Engineer: The target is a bacterial four helix bundle protein: MGTMDKFRFLNWEMYNDAQDLFSIVLKVVRDLPKEYRFEFGSQIIRSCLSVVLNIAEGSGKSSDRELNRYFDIALGSLFEVLASVDTLKRNKLLTESEFSDIFQRVDHISNQIGGFKRSISRRKS

The starting design is a 63-residue minibinder: MTELEKLLNFFIEVLLEVDDHEKLENFVKGFIIVVVFTKNMNEEEKKKTIDEFRKKLEEAKAQ

The two are predicted to dock like this:
């Protein structure tokens, strides 16, 4: 078994979409005024990285129950990112266009995670 | 605070300070692999792997 088989999540669309979201969120945080960047901004980064890491972690689980547990954590972190970005928008630290882009990406990734979870459940029926 | 939590804090600091976008993308990929790969290591191997990645971050920050 080659190394890439161990790390199959690297080829998953939802994983790569989560990475794209992380890149956008990182850019937003780096553009924040310094008084927000290193405290509030770093919390947003942690939440967004949590999405990526929990998708990767779930991919390594042998049981569907454990995989779903990590994917639920990823969903929670994903919603945390959206809530944090909405806070930035409401305080005029993010444009409406940037918020809309992130919203659409969060919605898309949440649907991908949900679809993956449903496909696993259907395999048992 | 665990060694991995210390690495995460430093990693985020580097992400917020380094201007090279290509380096940022590579560090994100590298960090995720470190987290995933160290799950099955004993504590000595885990610490060694974490320390090697931290050294790479330090070198990148110094440039």
């Amino acid at each position: 078994m080659g190394t890439m088989d161990k790390f199959r999540f690297l080829n998953w669309e939802m994983y790569n979409d989560a990475q794209d979201l992380f890149s956008i969120v990182l850019k937003v945080v780096r553009d924040l005024p310094k008084e927000y960047r290193f405290e509030f901004g770093s919390q947003i980064i942690r939440s967004c990285l949590s999405v990526v890491l929990n998708i990767a972690e779930g991919s390594g689980k042998s049981s569907d129950r454990e995989l779903n547990r990590y994917f639920d954590i990823a969903l929670g972190s994903l919603f945390e990112v959206l809530a944090s970005v909405d806070t930035l928008k409401r305080n005029k630290l993010l444009t409406e266009s940037e918020f809309s882009d992130i919203f659409q990406r969060v919605d898309h990734i949440s649907n991908q995670i949900g679809g993956f979870k449903r496909s696993i459940s259907r395999r048992k029926s | 605070m665990t060694e991995l939590e210390k690495l995460l804090n430093f990693f985020i600091e580097v992400l917020l300070e380094v201007d090279d976008h290509e380096k940022l993308e590579n560090f994100v990929k590298g960090f995720i692999i470190v987290v995933v790969f160290t799950k099955n290591m004993n504590e000595e191997e885990k610490k060694k792997t974490i320390d090697e990645f931290r050294k790479k971050l330090e070198e990148a920050k110094a440039q």

How does it sit?

Analyst: All structures and binding changes here are computed predictions, not measurements. The binder's first helix lays F11, I12, L15 and L16 against target F22, L26, F38, I45 and L49. The following loop meets target R30, and the second helix reaches target F7, F9, L53 and E57. Each trial is compared with the parent sequence, the best design so far.

Engineer: What does L16F do, where the first helix touches target F38?

Analyst: Predicted binding is about unchanged, so leucine stays. The ring lies against target L26, V29, R37 and I45 instead, while binder I12 and F31 each lose a contact, suggesting an even trade.

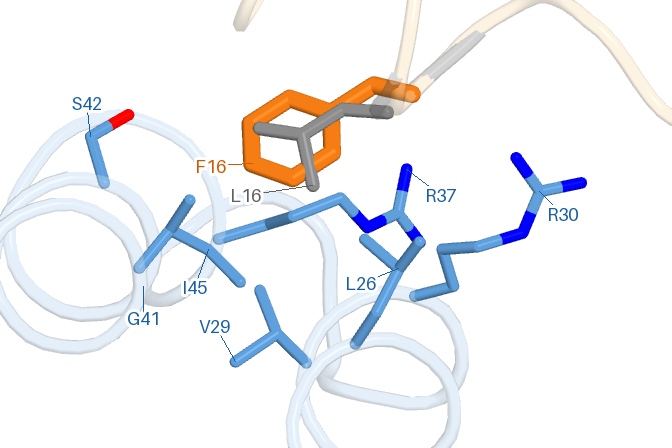
L16F, with the old side chain gray, the new one orange, and target residues including L26, V29, R37 and I45 blue. Dashes in these pictures mark polar contacts in a single prediction; the text follows the consensus of the predictions, so the two can differ.

Engineer: And F11S with E17L? These first-helix residues rest on target L49 and F38, respectively.

Analyst: The pair is predicted to weaken binding greatly and is dropped. No reliable placement emerges. Losing the aromatic ring may matter, but the substitutions cannot be separated.

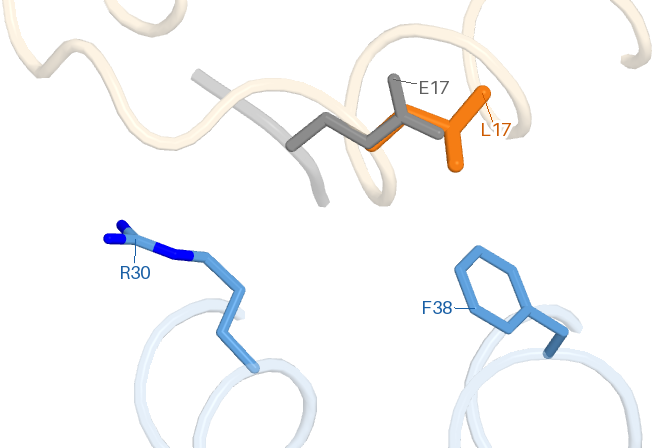
E17L beside target R30 and F38.

Engineer: Binder L15 touches target F22 and L26, and its backbone hydrogen-bonds to target R30. What about L15I?

Analyst: The predicted effect is neutral, and leucine remains. Isoleucine loses target F22 but keeps L26 and the backbone bond, which apparently suffices.

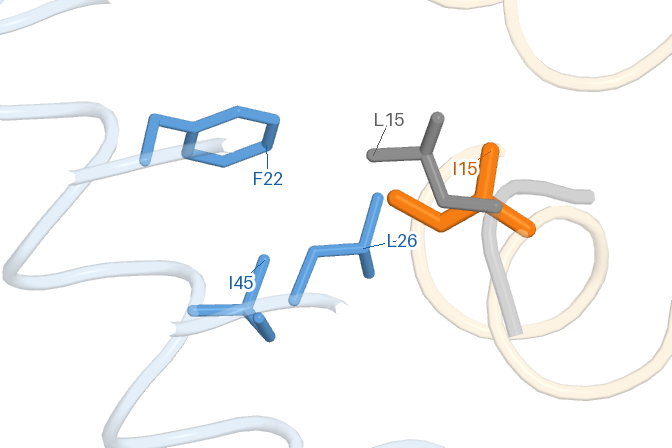
L15I with target F22, L26 and I45.

Engineer: In the second helix, F37 leans on target F7. What happens with F37A?

Analyst: It is expected to help and enters the parent sequence. Alanine makes no consistent contact here, while binder I32 gains target Y15. Removing the ring may let the helix settle better.

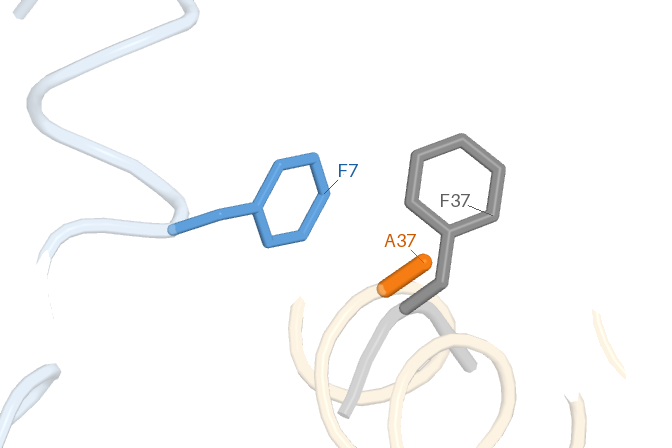
F37A next to target F7.

Engineer: How about N9L with I12A? In the first helix, N9 hydrogen-bonds to target R46, and I12 nestles among target S42, I45 and R46.

Analyst: The predicted effect is strongly negative, so neither is kept. The binder's position becomes uncertain. Removing a hydrogen bond and hydrophobic bulk together probably loosens this helix, though each one's share is unknown.

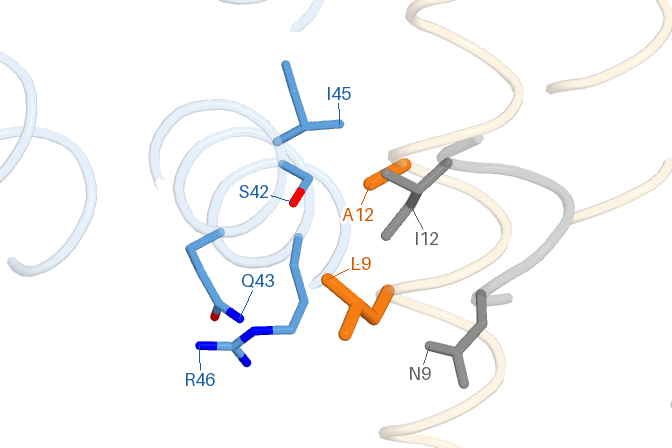
I12A and N9L facing target S42, Q43, I45 and R46.

Engineer: And I32A with N40S, in the second helix? I32 contacts target F9, Y15, V52 and L53, while N40 has no regular partner.

Analyst: Together they are predicted to strengthen binding, and both carry forward. A32 retains target F9 and Y15, and S40 grazes target K6. Binder L24, V28 and K29 gain contacts while E17 and V35 lose some, suggesting that the helix reseats.

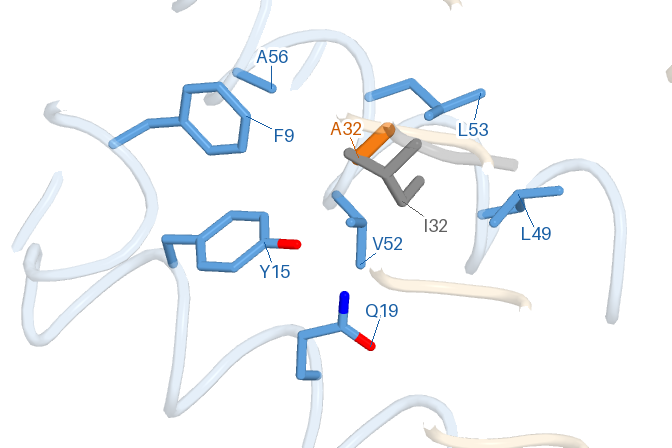
I32A among target F9, Y15, V52 and L53.

Engineer: Binder K6, in the first helix, has no lasting target contact. Does K6R matter?

Analyst: It is expected to make little difference, so lysine stays. Arginine keeps the charge and likewise finds no partner.

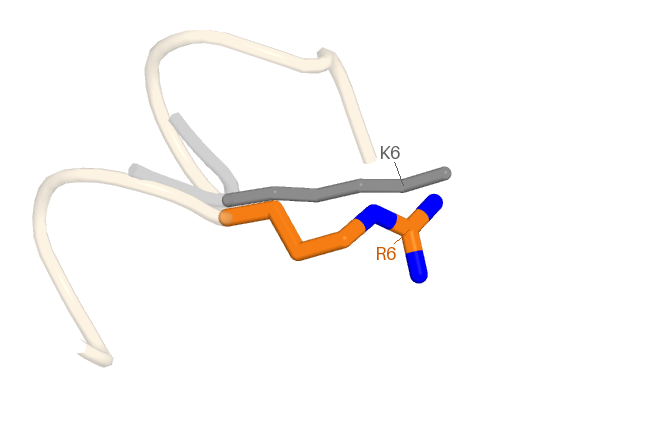
K6R, with no target residue near enough to draw.

Engineer: What about V36Y? This second-helix valine sits against target F7, F9 and A56.

Analyst: It is predicted to impair binding severely and is set aside. Tyrosine touches target F7 and G60, leaving F9 and A56, and contacts shift along both helices. The ring is probably too large for the valine's niche.

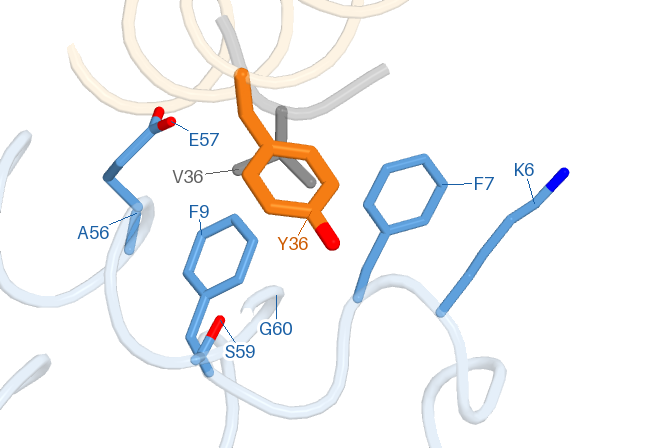
V36Y with target F7, F9, A56 and G60.

Engineer: L8, in the first helix, only brushes target R46 and L49. What does L8K do?

Analyst: The predicted effect is positive, and K8 joins the parent sequence. Lysine rests against target L49. Its long hydrocarbon stem may supply enough packing to outweigh the like charge on target R46.

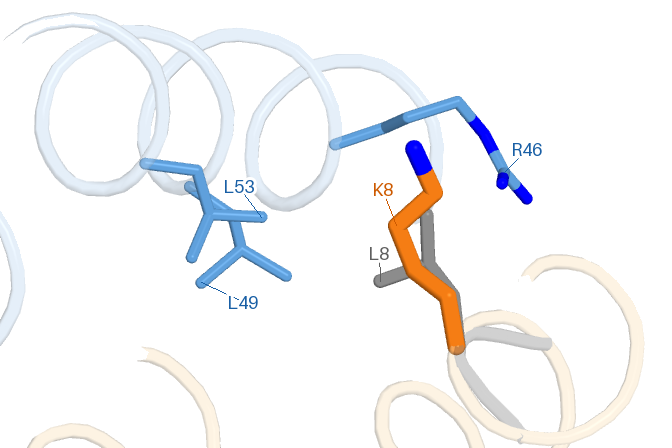
L8K near target R46, L49 and L53.

Engineer: And F11L with A32Q? Binder F11 touches target L49, and A32 touches target F9 and Y15.

Analyst: They are expected to hurt badly, and neither stays. L11 hardly reaches target L49. Q32 adds target V52 and L53 and a hydrogen bond to Y15, but binder L24 and K29 lose contacts. Either the missing ring or crowding at 32 could be responsible.

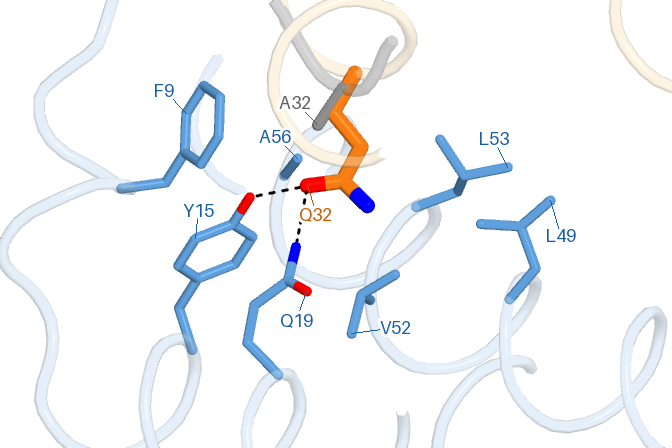
A32Q among target F9, Y15, V52 and L53.

Engineer: What does F11W alone do to that contact with target L49?

Analyst: It is predicted to weaken binding sharply, so phenylalanine remains. Tryptophan keeps target L49 and adds F22, but binder K29 loses target L10 and binder A32 loses target F9. The larger ring may displace the second helix.

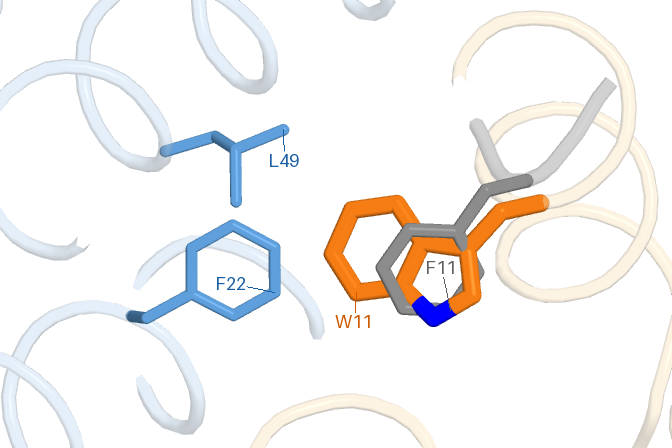
F11W beside target F22 and L49.

Engineer: K39, in the second helix, forms a salt bridge with target E57 and lies near target K61. How does K39Q fare?

Analyst: Predicted binding holds about level, and lysine stays. Glutamine only skims target E57, G60 and K61. Losing an attraction and a repulsion together may cancel out.

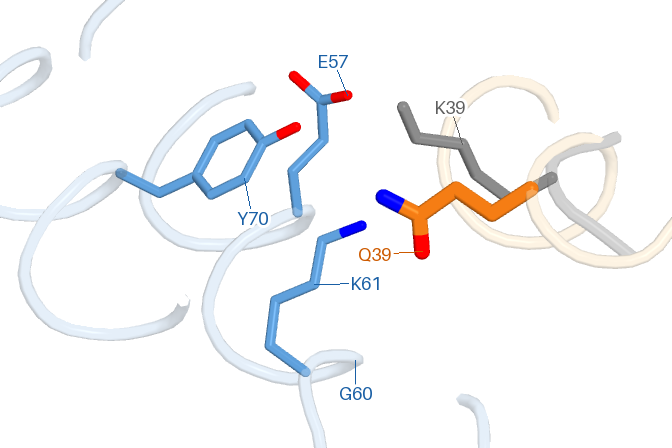
K39Q with target E57, G60, K61 and Y70.

Engineer: What about V18I with A37L? The backbone of loop residue V18 bonds to target R30, and A37 now touches target F7.

Analyst: The pair is predicted to impair binding greatly and is discarded. Both contacts persist, but binder L16 loses target S42 and binder I33 loses target L10. Bulk at 37 is a plausible cause, given F37A, although V18I may contribute.

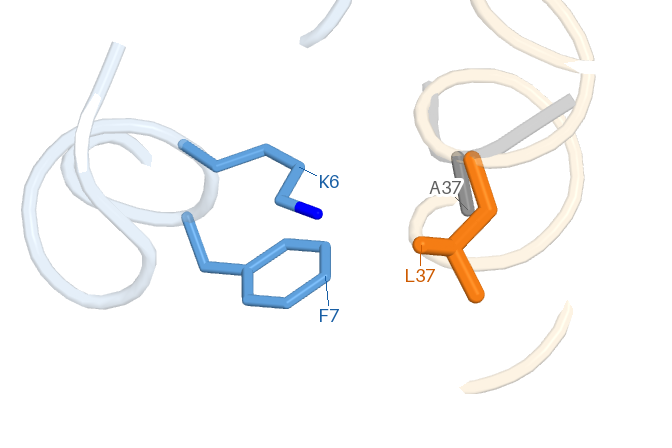
A37L next to target K6 and F7.

Engineer: And L15K, at the leucine that meets target F22, L26 and R30?

Analyst: The predicted effect is large and negative, so leucine stays. Lysine touches target L26 and I45 but loses F22 and the backbone bond to R30. Unlike isoleucine, it brings a charge into a hydrophobic patch, which is probably costly.

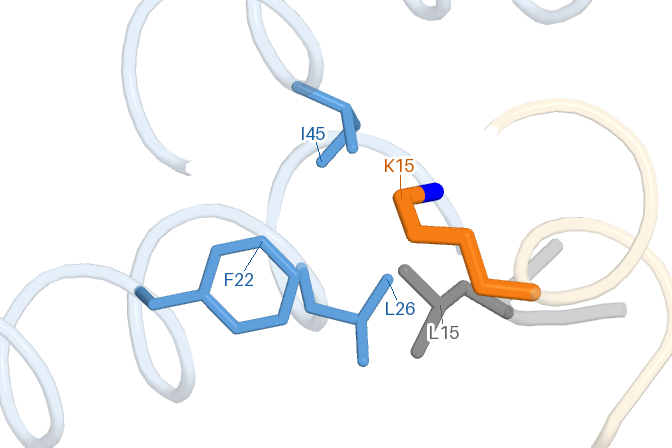
L15K with target F22, L26 and I45.

Engineer: How about F11Y with E17I? Binder F11 lies on target L49, while E17 now just grazes target R30.

Analyst: No clear change in binding is expected, and the parent sequence stands. Tyrosine keeps target L49, and isoleucine brushes target R30 and F38. A ring of phenylalanine's size appears acceptable at 11.

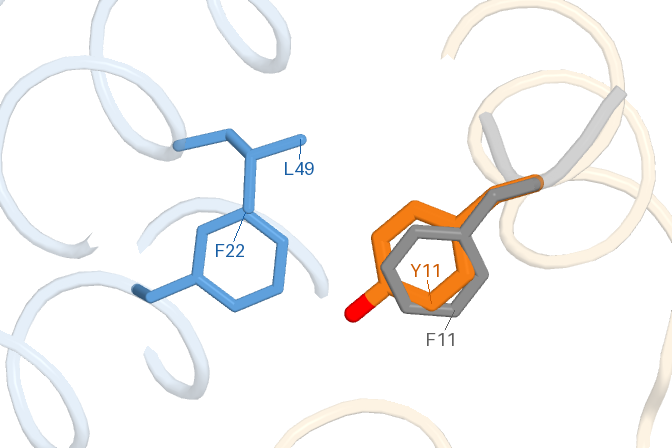
F11Y beside target F22 and L49.

Engineer: And L15F with A37I? The old side chains meet target F22 and L26, and target F7, respectively.

Analyst: This trial is expected to hurt greatly, so both are dropped. Those contacts survive and F15 also reaches target L49, but binder F11 loses that same partner. Competition between the rings or bulk at 37 could explain it.

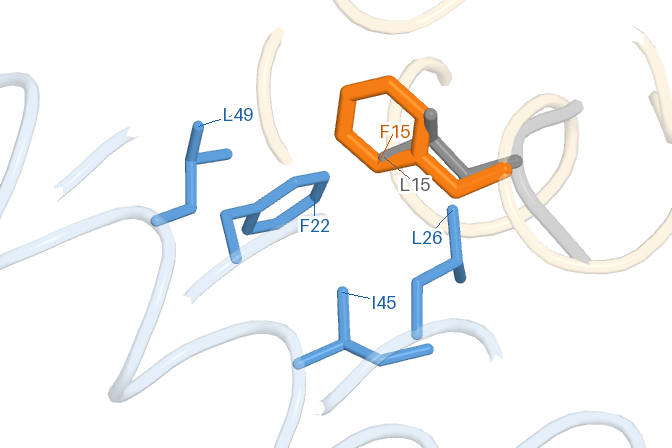
L15F among target F22, L26, I45 and L49.

Engineer: Binder A32 touches target F9 and Y15. What if A32I restores the isoleucine?

Analyst: That is predicted to weaken binding, and alanine stays. Isoleucine regains target V52 and L53, but binder L24, I33 and V35 lose contacts. This isolates position 32 and suggests that a small residue lets the rest of the helix fit.

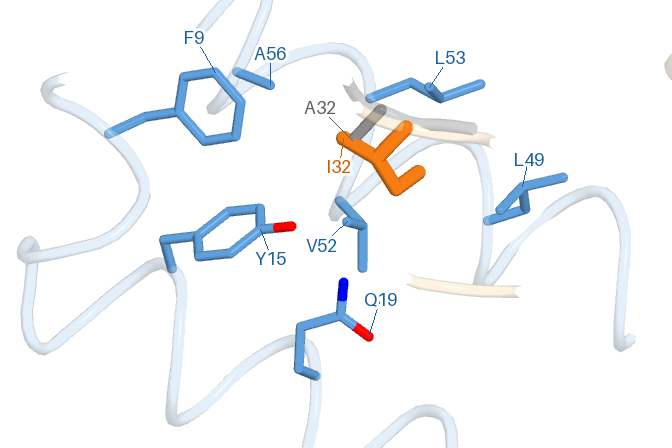
A32I among target F9, Y15, V52 and L53.

Engineer: What about L24S with E25M, early in the second helix? L24 touches target L26, and E25 hydrogen-bonds to target S23.

Analyst: They are predicted to improve binding greatly, and both are kept. S24 hydrogen-bonds to target R30, and M25 lies against target F22 and S23. Binder H21 gains a hydrogen bond to target S23, while binder D19 loses its salt bridge to R30. The new bonds and packing probably outweigh that loss, though neither substitution can be credited alone.

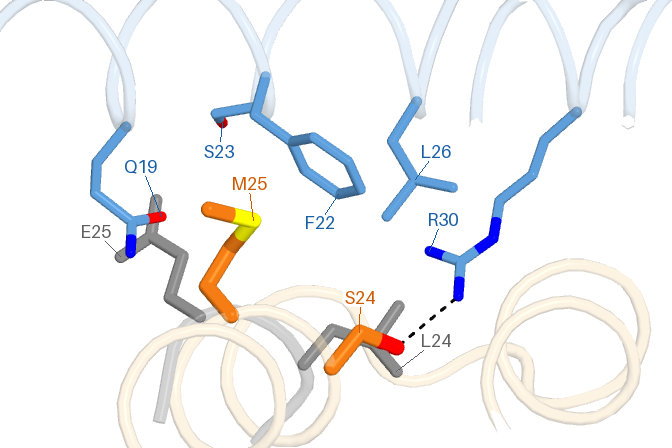
E25M and L24S with target F22, S23, L26 and R30.

Engineer: Which design is best overall?

Analyst: The one carrying L8K, L24S, E25M, I32A, F37A and N40S, which is predicted to bind far better than the start, with a confidently modelled interface: MTELEKLKNFFIEVLLEVDDHEKSMNFVKGFAIVVVATKSMNEEEKKKTIDEFRKKLEEAKAQ

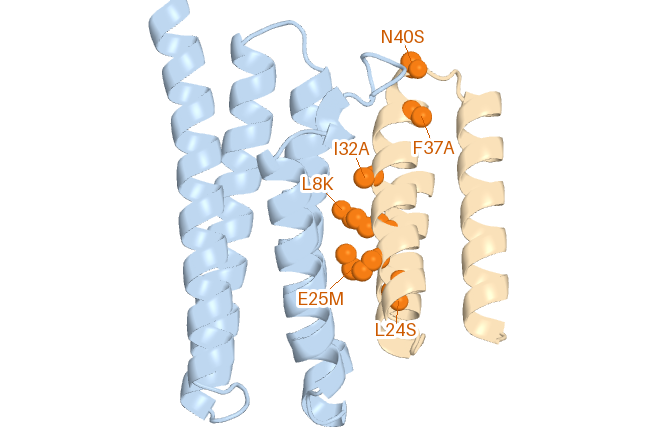
The final complex, with the target pale blue, the binder pale orange and side chains that differ from the start as orange spheres.

Engineer: So what does this target want from a binder?

Analyst: The predictions favor a closely fitted hydrophobic face with polar edges. On the first helix, that means phenylalanine or perhaps tyrosine at 11 against target L49, leucine or isoleucine at 15 against target L26, and lysine at 8, with N9 and I12 retained beside target R46.

On the second helix, they favor compact side chains toward target F7, F9 and Y15: alanine at 32 and 37, and valine at 36. Serine at 24 and methionine at 25 are favored as a pair, engaging target R30 and F22.

They disfavor lysine at 15, tryptophan at 11, tyrosine at 36, and bulk at 32 or 37. A larger side chain can gain contacts of its own while costing the binder its fit elsewhere.